# A nanobody against a winged helix-turn-helix regulator

## The starting interface

Our starting design was a nanobody of 126 residues, which sat with all three of its CDR loops against a winged helix-turn-helix transcriptional regulator from Acidobacteriota. Nothing here was measured in a lab: both the structures and the effect of each mutation were computed.

The target sequence: MKPDDHLFLRIADRLKALSDPNRLKILHALEHHEMCVSEIRDLIGGSQANVSKHLARMRQSGLLEARREGTNVYYRVADSTAFAVCRTVCDALESQAVTERDALARGRAAAGGQIR

The starting nanobody: QVQLQESGGGLVQAGGSLRLSCAASGNTFGIYVMGWYRQAPGKERELVASITIFGNTKYADSVKGRFTISRDNAKNTVYLQMNSLKPEDTAVYYCAADRPSPGSSYQLTLGNANYWGQGTQVTVSS

The predicted pose of the binder on its target:
């Protein structure tokens, strides 16, 4: 296998780990904090089993790391470049929404003037 | 650096309804949980309802089915719709918000809330 093929597999795996609304919420929640499973569940909702599955998937992909403290396991972001990816997409979506609103506002102004 | 302003309290007859509002102003970035506490005379302050930035809600057992918490993220405002009010609901209602320090463990229950409103009186008469 060529080294570039291995890199593409790793890039694809990282992006697949980000492509879930709950995992994106987890990433957002952990941006400035570390949290245990129950804290994450209390914040985003859902079952503890489902939250644990998401956390395992994100850790396996290298997005998160875990540490033990007593009886709790705390998660934190291991790869902060994930935020840059998500922010780029968010900025693009916001730009598209503003453009759509501006076009609709111009259309409403024209329609509001009433064709006589 | 966050200010919380409650409104909507007052006197109401049993069975009636009130809607409380809490507007947050200032630097609201990173506030993950907002909610309402209440304190009746001679009792400890208790959590009534909370809502996270993702819409996950919690309610005290005594208000489930009667009270509904909601939030408007665009206005940084949280609402408590209180229906089927009982004299036992008489209390000062406090808005609370939680923004934990970066890098610290997060506390969801508002027990460690960073910001509190001044409180608004709700009185339910028989």
């Amino acid at each position: 296998m060529k080294p570039d093929d291995h890199l593409f597999l790793r890039i694809a795996d990282r992006l697949k780990a980000l492509s879930d609304p709950n995992r994106l919420k987890i990433l957002h929640a952990l941006e400035h904090h570390e949290m245990c499973v129950s804290e994450i569940r209390d914040l985003i909702g859902g079952s503890q089993a489902n939250v644990s599955k998401h956390l395992a998937r994100m850790r396996q992909s290298g997005l998160l790391e875990a540490r033990r403290e007593g009886t709790n396991v705390y998660y934190r972001v291991a790869d902060s470049t994930a935020f840059a990816v998500c922010r780029t997409v968010c900025d693009a979506l916001e730009s598209q929404a503003v453009t759509e609103r501006d076009a609709l506002a111009r259309g409403r102004a024209a329609a509001g003037g009433q064709i006589r | 650096q966050v200010q919380l302003q409650e409104s909507g309290g007052g006197l109401v007859q049993a069975g009636g309804s009130l809607r409380l509002s809490c507007a947050a102003s200032g630097n609201t970035f990173g506030i993950y949980v907002m909610g309402w506490y209440r304190q009746a005379p001679g009792k400890e302050r208790e959590l009534v309802a909370s809502i996270t930035i993702f819409g996950n809600t919690k309610y005290a057992d005594s208000v489930k089915g009667r009270f509904t918490i909601s939030r408007d993220n665009a206005k940084n405002t949280v609402y408590l719709q209180m229906n089927s009010l009982k004299p036992e609901d008489t209390a000062v209602y406090y808005c609370a918000a939680d923004r934990p320090s970066p890098g610290s463990s997060y506390q969801l229950t508002l027990g460690n809330a960073n910001y509190w409103g001044q409180g608004t009186q709700v009185t339910v008469s028989s």

Residues are numbered sequentially along each chain, without an antibody numbering scheme. In the binder's CDR1, F29 rested against target H32, and Y32 lay across target H33, M35 and L43. In CDR2, T52 touched target L43 and hydrogen-bonded to its backbone, N56 bonded to the backbone of target D42, and F54 nestled among target K25, H28, L43 and I44. From CDR3, P100 met target H33, and Y106 covered target M35 and L43.

Each mutant was built on the best design so far, which I'll call the reference, and compared with it.

## CDR3 and the edge of CDR2

We begin with L108K, which moved predicted binding upward. The leucine, in CDR3, had made no steady contact with the target, and the lysine only grazed target E39. Elsewhere, the backbone of binder S101 gained a hydrogen bond to target H33. The benefit may have come from how the loop settled, since the lysine's own contact was so faint. This mutant became the reference.

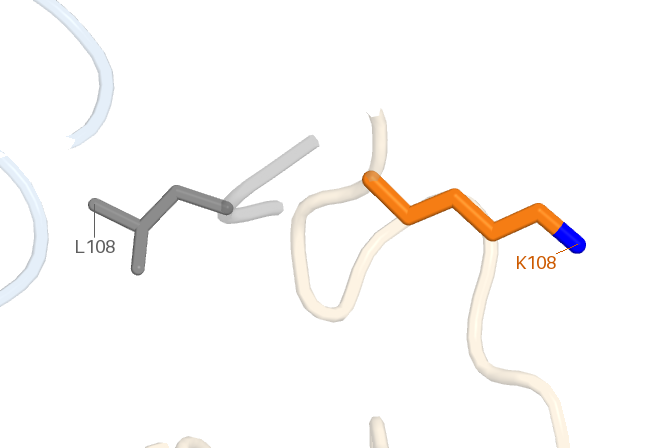
L108K, with the old binder laid onto the new pose and no target residue near enough to draw; close-ups show the old side chain in gray, the new in orange and target residues in blue. The close-ups each come from a single predicted structure, whose polar contacts are dashed; the text counts only contacts that most of the models share.

With N56Y applied in CDR2, predicted binding was greatly reduced. The asparagine had bonded to the backbone of target D42 and leaned on target G45, just past the end of a helix. With tyrosine there, the binder could not be placed reliably, so we have no new contacts to explain the loss. The reference stayed.

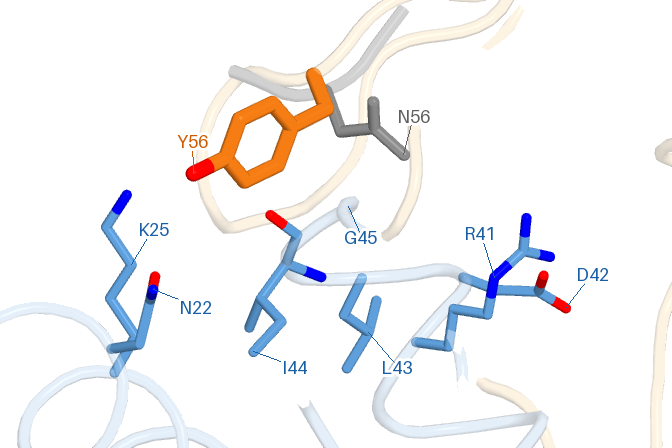
N56Y laid onto the earlier design's pose, near target R41, D42, L43, I44 and G45.

The N56F mutant was predicted to bind far more loosely than the reference. Phenylalanine has no polar group to replace the asparagine's bond to target D42, and again no trustworthy arrangement emerged. Perhaps this version of the binder relied on that bond to settle into place. N56 was retained.

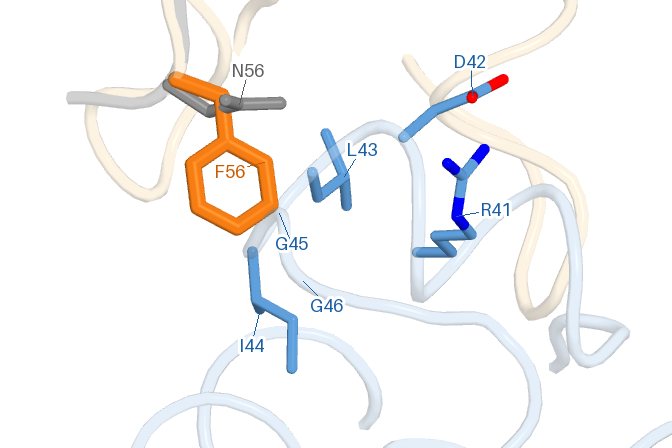
N56F laid onto the earlier design's pose, beside target R41 through G46.

## Around the target's histidines and helix end

Next came G30R in CDR1 together with R99K in CDR3, and the predicted direction for binding was up. Glycine had offered no steady contact. The new arginine lay against target H28, E31 and H32, hydrogen-bonded to both the side chain and backbone of that H28, and formed a salt bridge with E31. Binder position 99 had no lasting contact before or after.

Arginine's reach, positive charge and several hydrogen-bond donors suit such a polar patch. That makes R30 a plausible source of the gain, although neither mutation was tried alone. Both were carried forward.

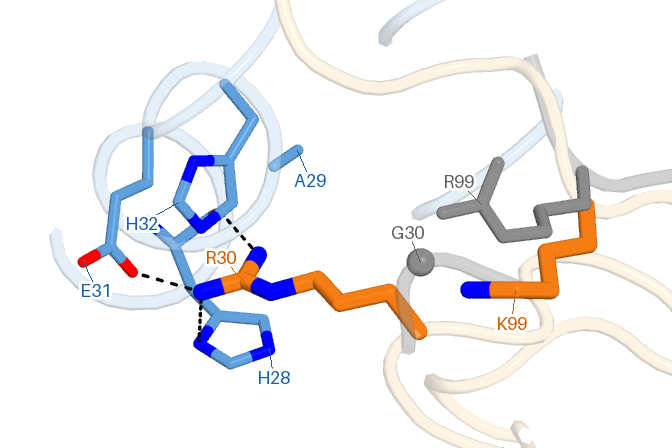
The G30R and R99K mutant, with target H28, A29, E31 and H32.

With Y32W in CDR1, binding was expected to weaken. Tyrosine had lain against target H33, M35 and L43 while hydrogen-bonding to the backbone of target A29. Tryptophan touched all four but lost the bond, and binder R30 came away from target H32. The larger ring apparently could not make up for a well-placed hydroxyl, and the tyrosine stayed.

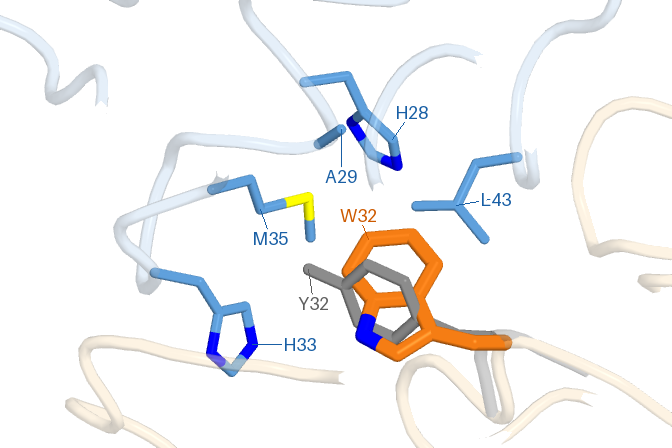
Y32W among target H28, A29, H33, M35 and L43.

The mutant combining N56K in CDR2 and Q107N in CDR3 came out far looser than the reference in the prediction. Beforehand, N56 had held the backbone of target D42 and touched target G45, while Q107 had just brushed target E39. Afterward, the placement was too uncertain to read. The result resembled the earlier losses at position 56, but we cannot separate the two mutations. Neither was kept.

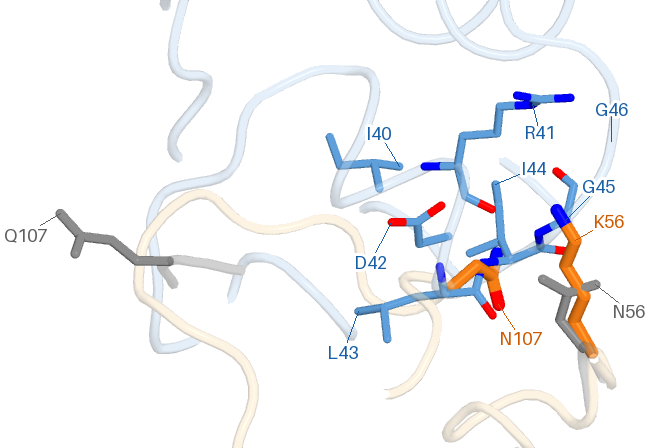
The N56K and Q107N mutant laid onto the earlier design's pose, beside target I40 through G46.

For F29L, in CDR1, predicted binding went sharply downward. In the reference, the phenylalanine made only glancing contact with target H32, yet the leucine mutant had no dependable pose. The contacts don't explain so large an effect. The ring may have supported the shape of CDR1, but that is conjecture. F29 remained.

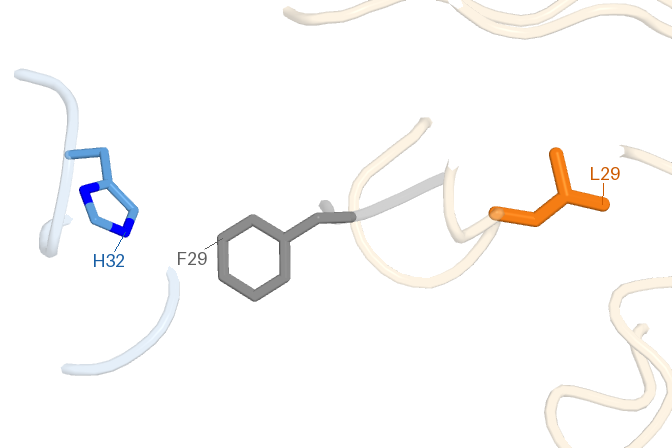
F29L laid onto the earlier design's pose, with target H32.

## CDR2 against the target's helices

With F54Y applied, predicted binding was greatly enhanced. Phenylalanine had fitted against target K25, H28, A29, L43 and I44, all in helices. Tyrosine preserved those contacts and added hydrogen bonds to target H28 and the backbone of target A29.

Notice that the two side chains differ by just a hydroxyl. A polar group in an interface generally pays for leaving water only if it finds partners, and here it seems to have found them without disturbing the ring's fit. This mutant became the reference.

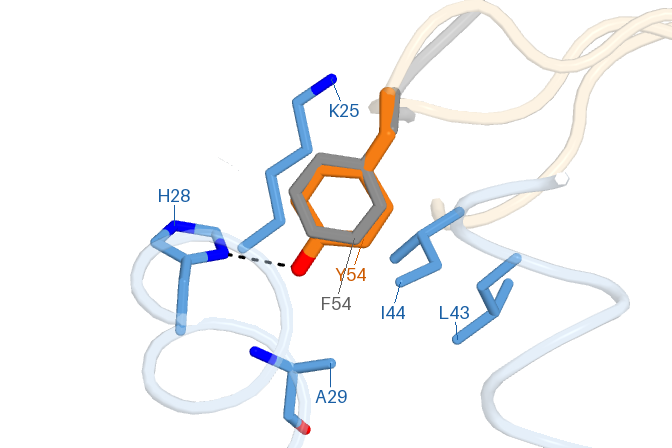
F54Y among target K25, H28, A29, L43 and I44.

On that background, N56Y with P102K was predicted to be about on par with the reference. Y56 gave up the asparagine's bond to the backbone of target D42, but lay against that residue and kept contact with target I44 and G45. In CDR3, proline had skimmed target H33, whereas lysine found no steady partner. The pair was not adopted.

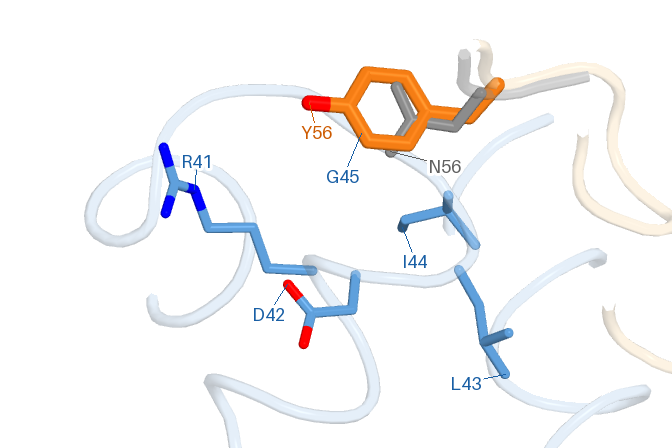
N56Y in the double mutant, with target R41, D42, L43, I44 and G45.

Then came N56Y alone, and predicted binding showed no real movement. The bond to the target backbone was again lost, and the ring spread over target D42, L43, I44 and G45. Recall that this same mutation had been very costly earlier. The binder had since acquired G30R, R99K and F54Y, so one reading is that a better-anchored interface could spare the bond. The reference kept N56.

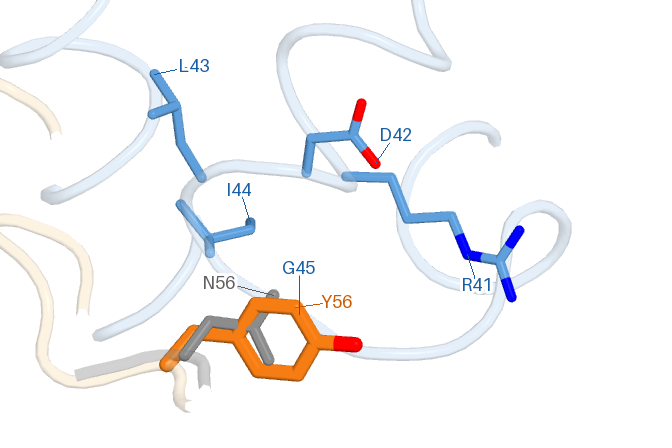
N56Y alone, beside target R41 through G45.

## CDR3 and the target loop

With S104T in CDR3, binding was expected to be maintained. Serine had lightly touched target H32, H33 and E34, and threonine brushed only the last two. A backbone-to-backbone hydrogen bond between binder Y106 and target E34 also disappeared, at no evident cost. This fringe of the interface seemed tolerant, and the reference was unchanged.

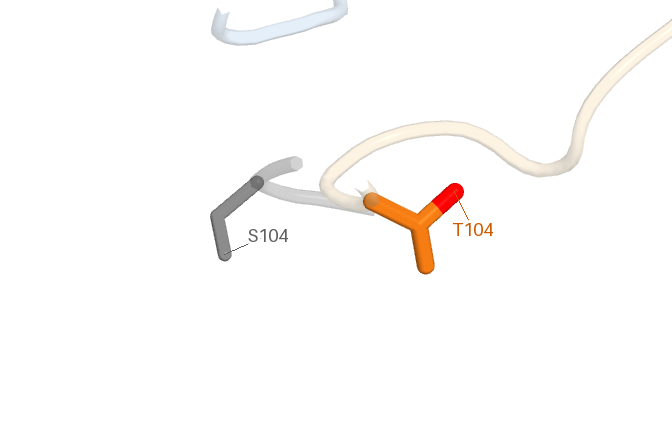
S104T, with the old binder laid onto the new pose and no target residue close enough to draw.

The P100T mutant was modelled as a looser binder than the reference. Proline had rested on target H33; threonine made no steady contact, and the pose shifted. Binder Y32 gained a hydrogen bond to target H33, and binder P102 reached target M35. However, Y32 lost its packing against that histidine and its bond to the backbone of target A29, while binder R30 lost a bond to target H28. Proline restricts the backbone, so it may have helped hold the binder where those CDR1 contacts could form. It was retained.

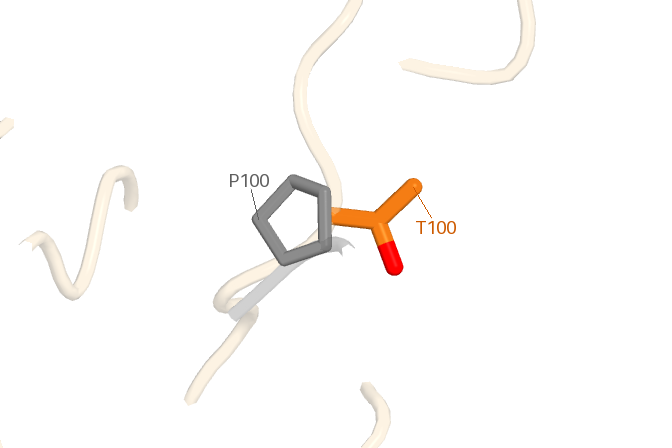
P100T, with the old binder laid onto the new pose and no target residue within drawing range.

## From target H33 to G45

Pairing Y32W with N56Y sent predicted binding downward. W32 touched target A29, H33 and L43, but lacked the tyrosine's bond to the A29 backbone and its contact with target M35. Y56 stayed against target I44 and G45 without bonding to target D42. Since N56Y alone had been neutral on this reference, and Y32W had hurt before, tryptophan was the likelier cause. Both were set aside.

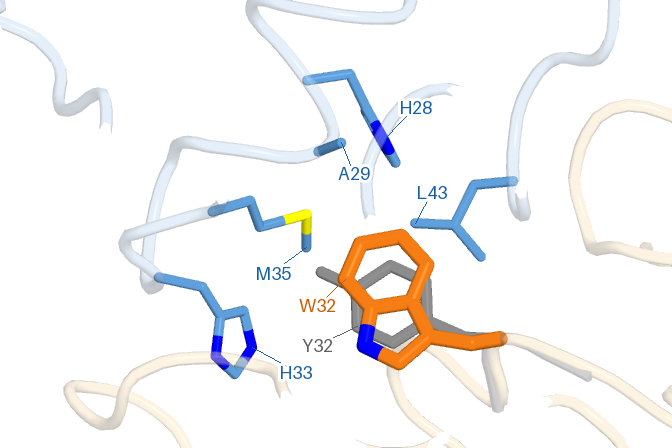
Y32W in the double mutant, with target H28, A29, H33, M35 and L43.

With D98R and P102K applied in CDR3, predicted binding held roughly steady. Aspartate had made no stable contact, whereas R98 formed a salt bridge with target D42. K102 exchanged the proline's faint touch on target H33 for contacts with target C36, E39 and Y74.

The pose shifted too, bringing binder I31 onto target H33 and binder P100 onto target E39 and L43. Meanwhile, binder Y32 lost its bond to target A29 and its packing on target H33, and binder Y106 lost its backbone bond with target E34. Gains and losses appear to have cancelled, and the reference stood.

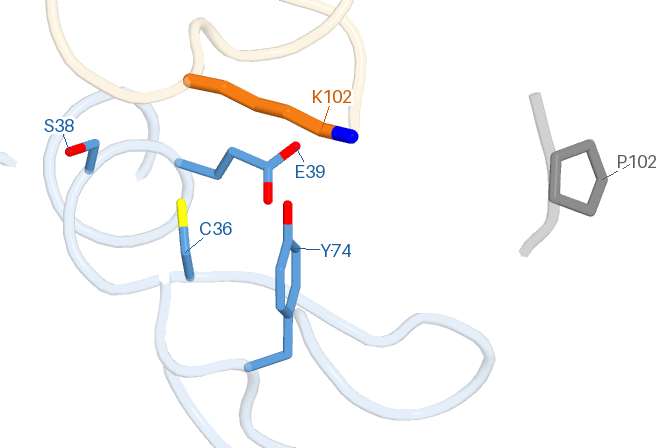
P102K, with the old binder laid onto the new pose, near target C36, S38, E39 and Y74.

The K108G mutant was computed to bind about as well as the reference. The lysine had no steady target contact by this stage, and glycine barely reached target E39. This suggests that the earlier gain at this CDR3 position owed more to removing leucine than to adding a charge, though the backgrounds differed. K108 stayed.

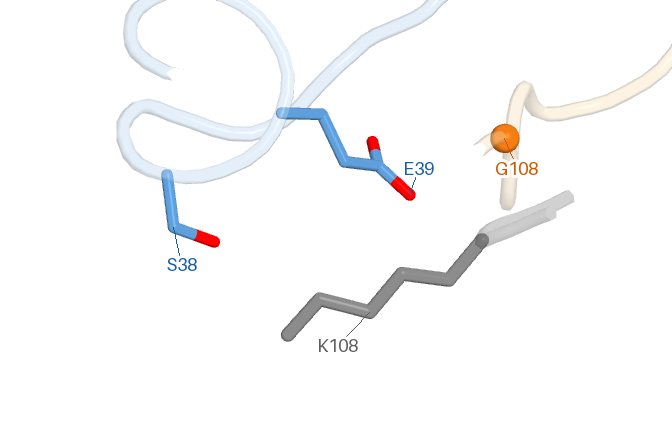
K108G near target S38 and E39.

For N56R, back in CDR2, the predicted direction was down. Arginine kept the bond to the backbone of target D42 and the contacts with target I44 and G45, and even added packing and a salt bridge with that aspartate. But it also brought a positive charge close to target R41, and the repulsion may have outweighed those additions. The mutation was dropped.

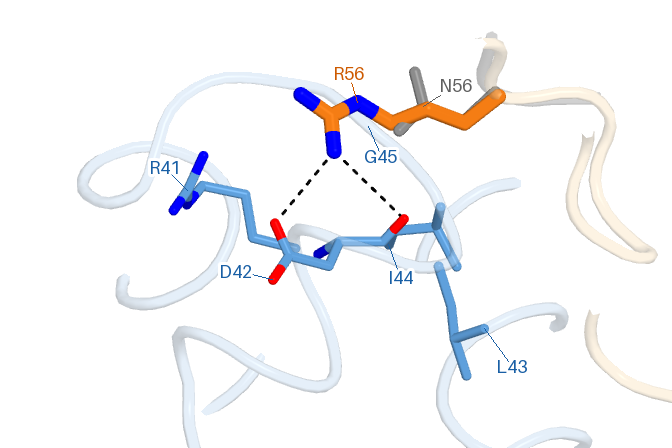
N56R beside target R41, D42, L43, I44 and G45.

With Y32H in CDR1, modelled binding was reduced. The binder's new histidine touched only target L43, giving up target H33 and M35 and the bond to the backbone of target A29. Both a smaller and a larger ring had now lost that bond, which suggests that tyrosine's particular reach mattered. The reference kept Y32.

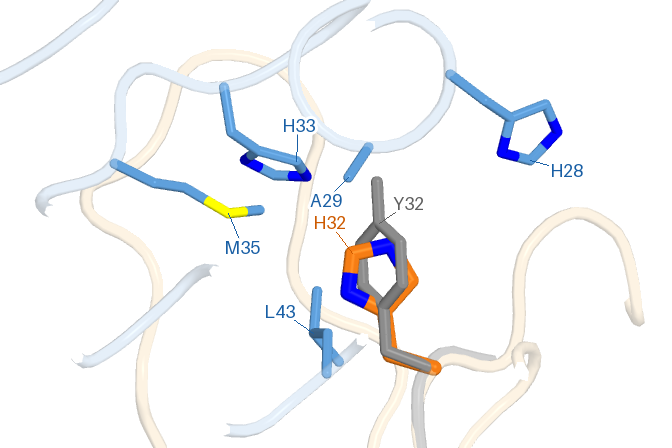
Y32H among target H28, A29, H33, M35 and L43.

## The interface as a whole

The best design carried G30R, F54Y, R99K and L108K. It was predicted to bind far better than the starting nanobody, with moderate confidence in the modelled interface.

Its sequence: QVQLQESGGGLVQAGGSLRLSCAASGNTFRIYVMGWYRQAPGKERELVASITIYGNTKYADSVKGRFTISRDNAKNTVYLQMNSLKPEDTAVYYCAADKPSPGSSYQKTLGNANYWGQGTQVTVSS

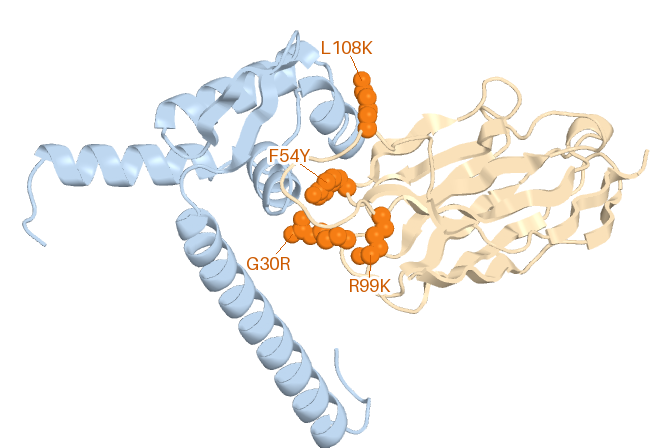
The whole final complex, with the target in pale blue, the binder in pale orange and the side chains that differ from the start as orange spheres.

So what did this target want from a binder? The predictions favored side chains that combined close packing with hydrogen bonds, especially to the target's backbone. Tyrosines at binder positions 32 and 54 did both, each touching target L43 and bonding to target A29. Arginine at 30, introduced alongside K99, suited the polar patch at target H28 and E31.

Around them, binder T52 and N56 held the backbone of target L43 and D42, and binder K58 formed a salt bridge with that aspartate. Binder P100 rested on target H33, while binder Y106 covered target H33, M35 and E39. Asparagine was the safest choice at 56, where tyrosine was tolerated only in the later background. Positions 104 and 108 were more forgiving.

The predictions argued against tryptophan or histidine at 32, leucine at 29, threonine at 100, and a positive charge at 56 beside target R41. Above all, they favored adding a hydrogen bond while preserving the existing fit, since new contacts that displaced established ones brought no predicted gain.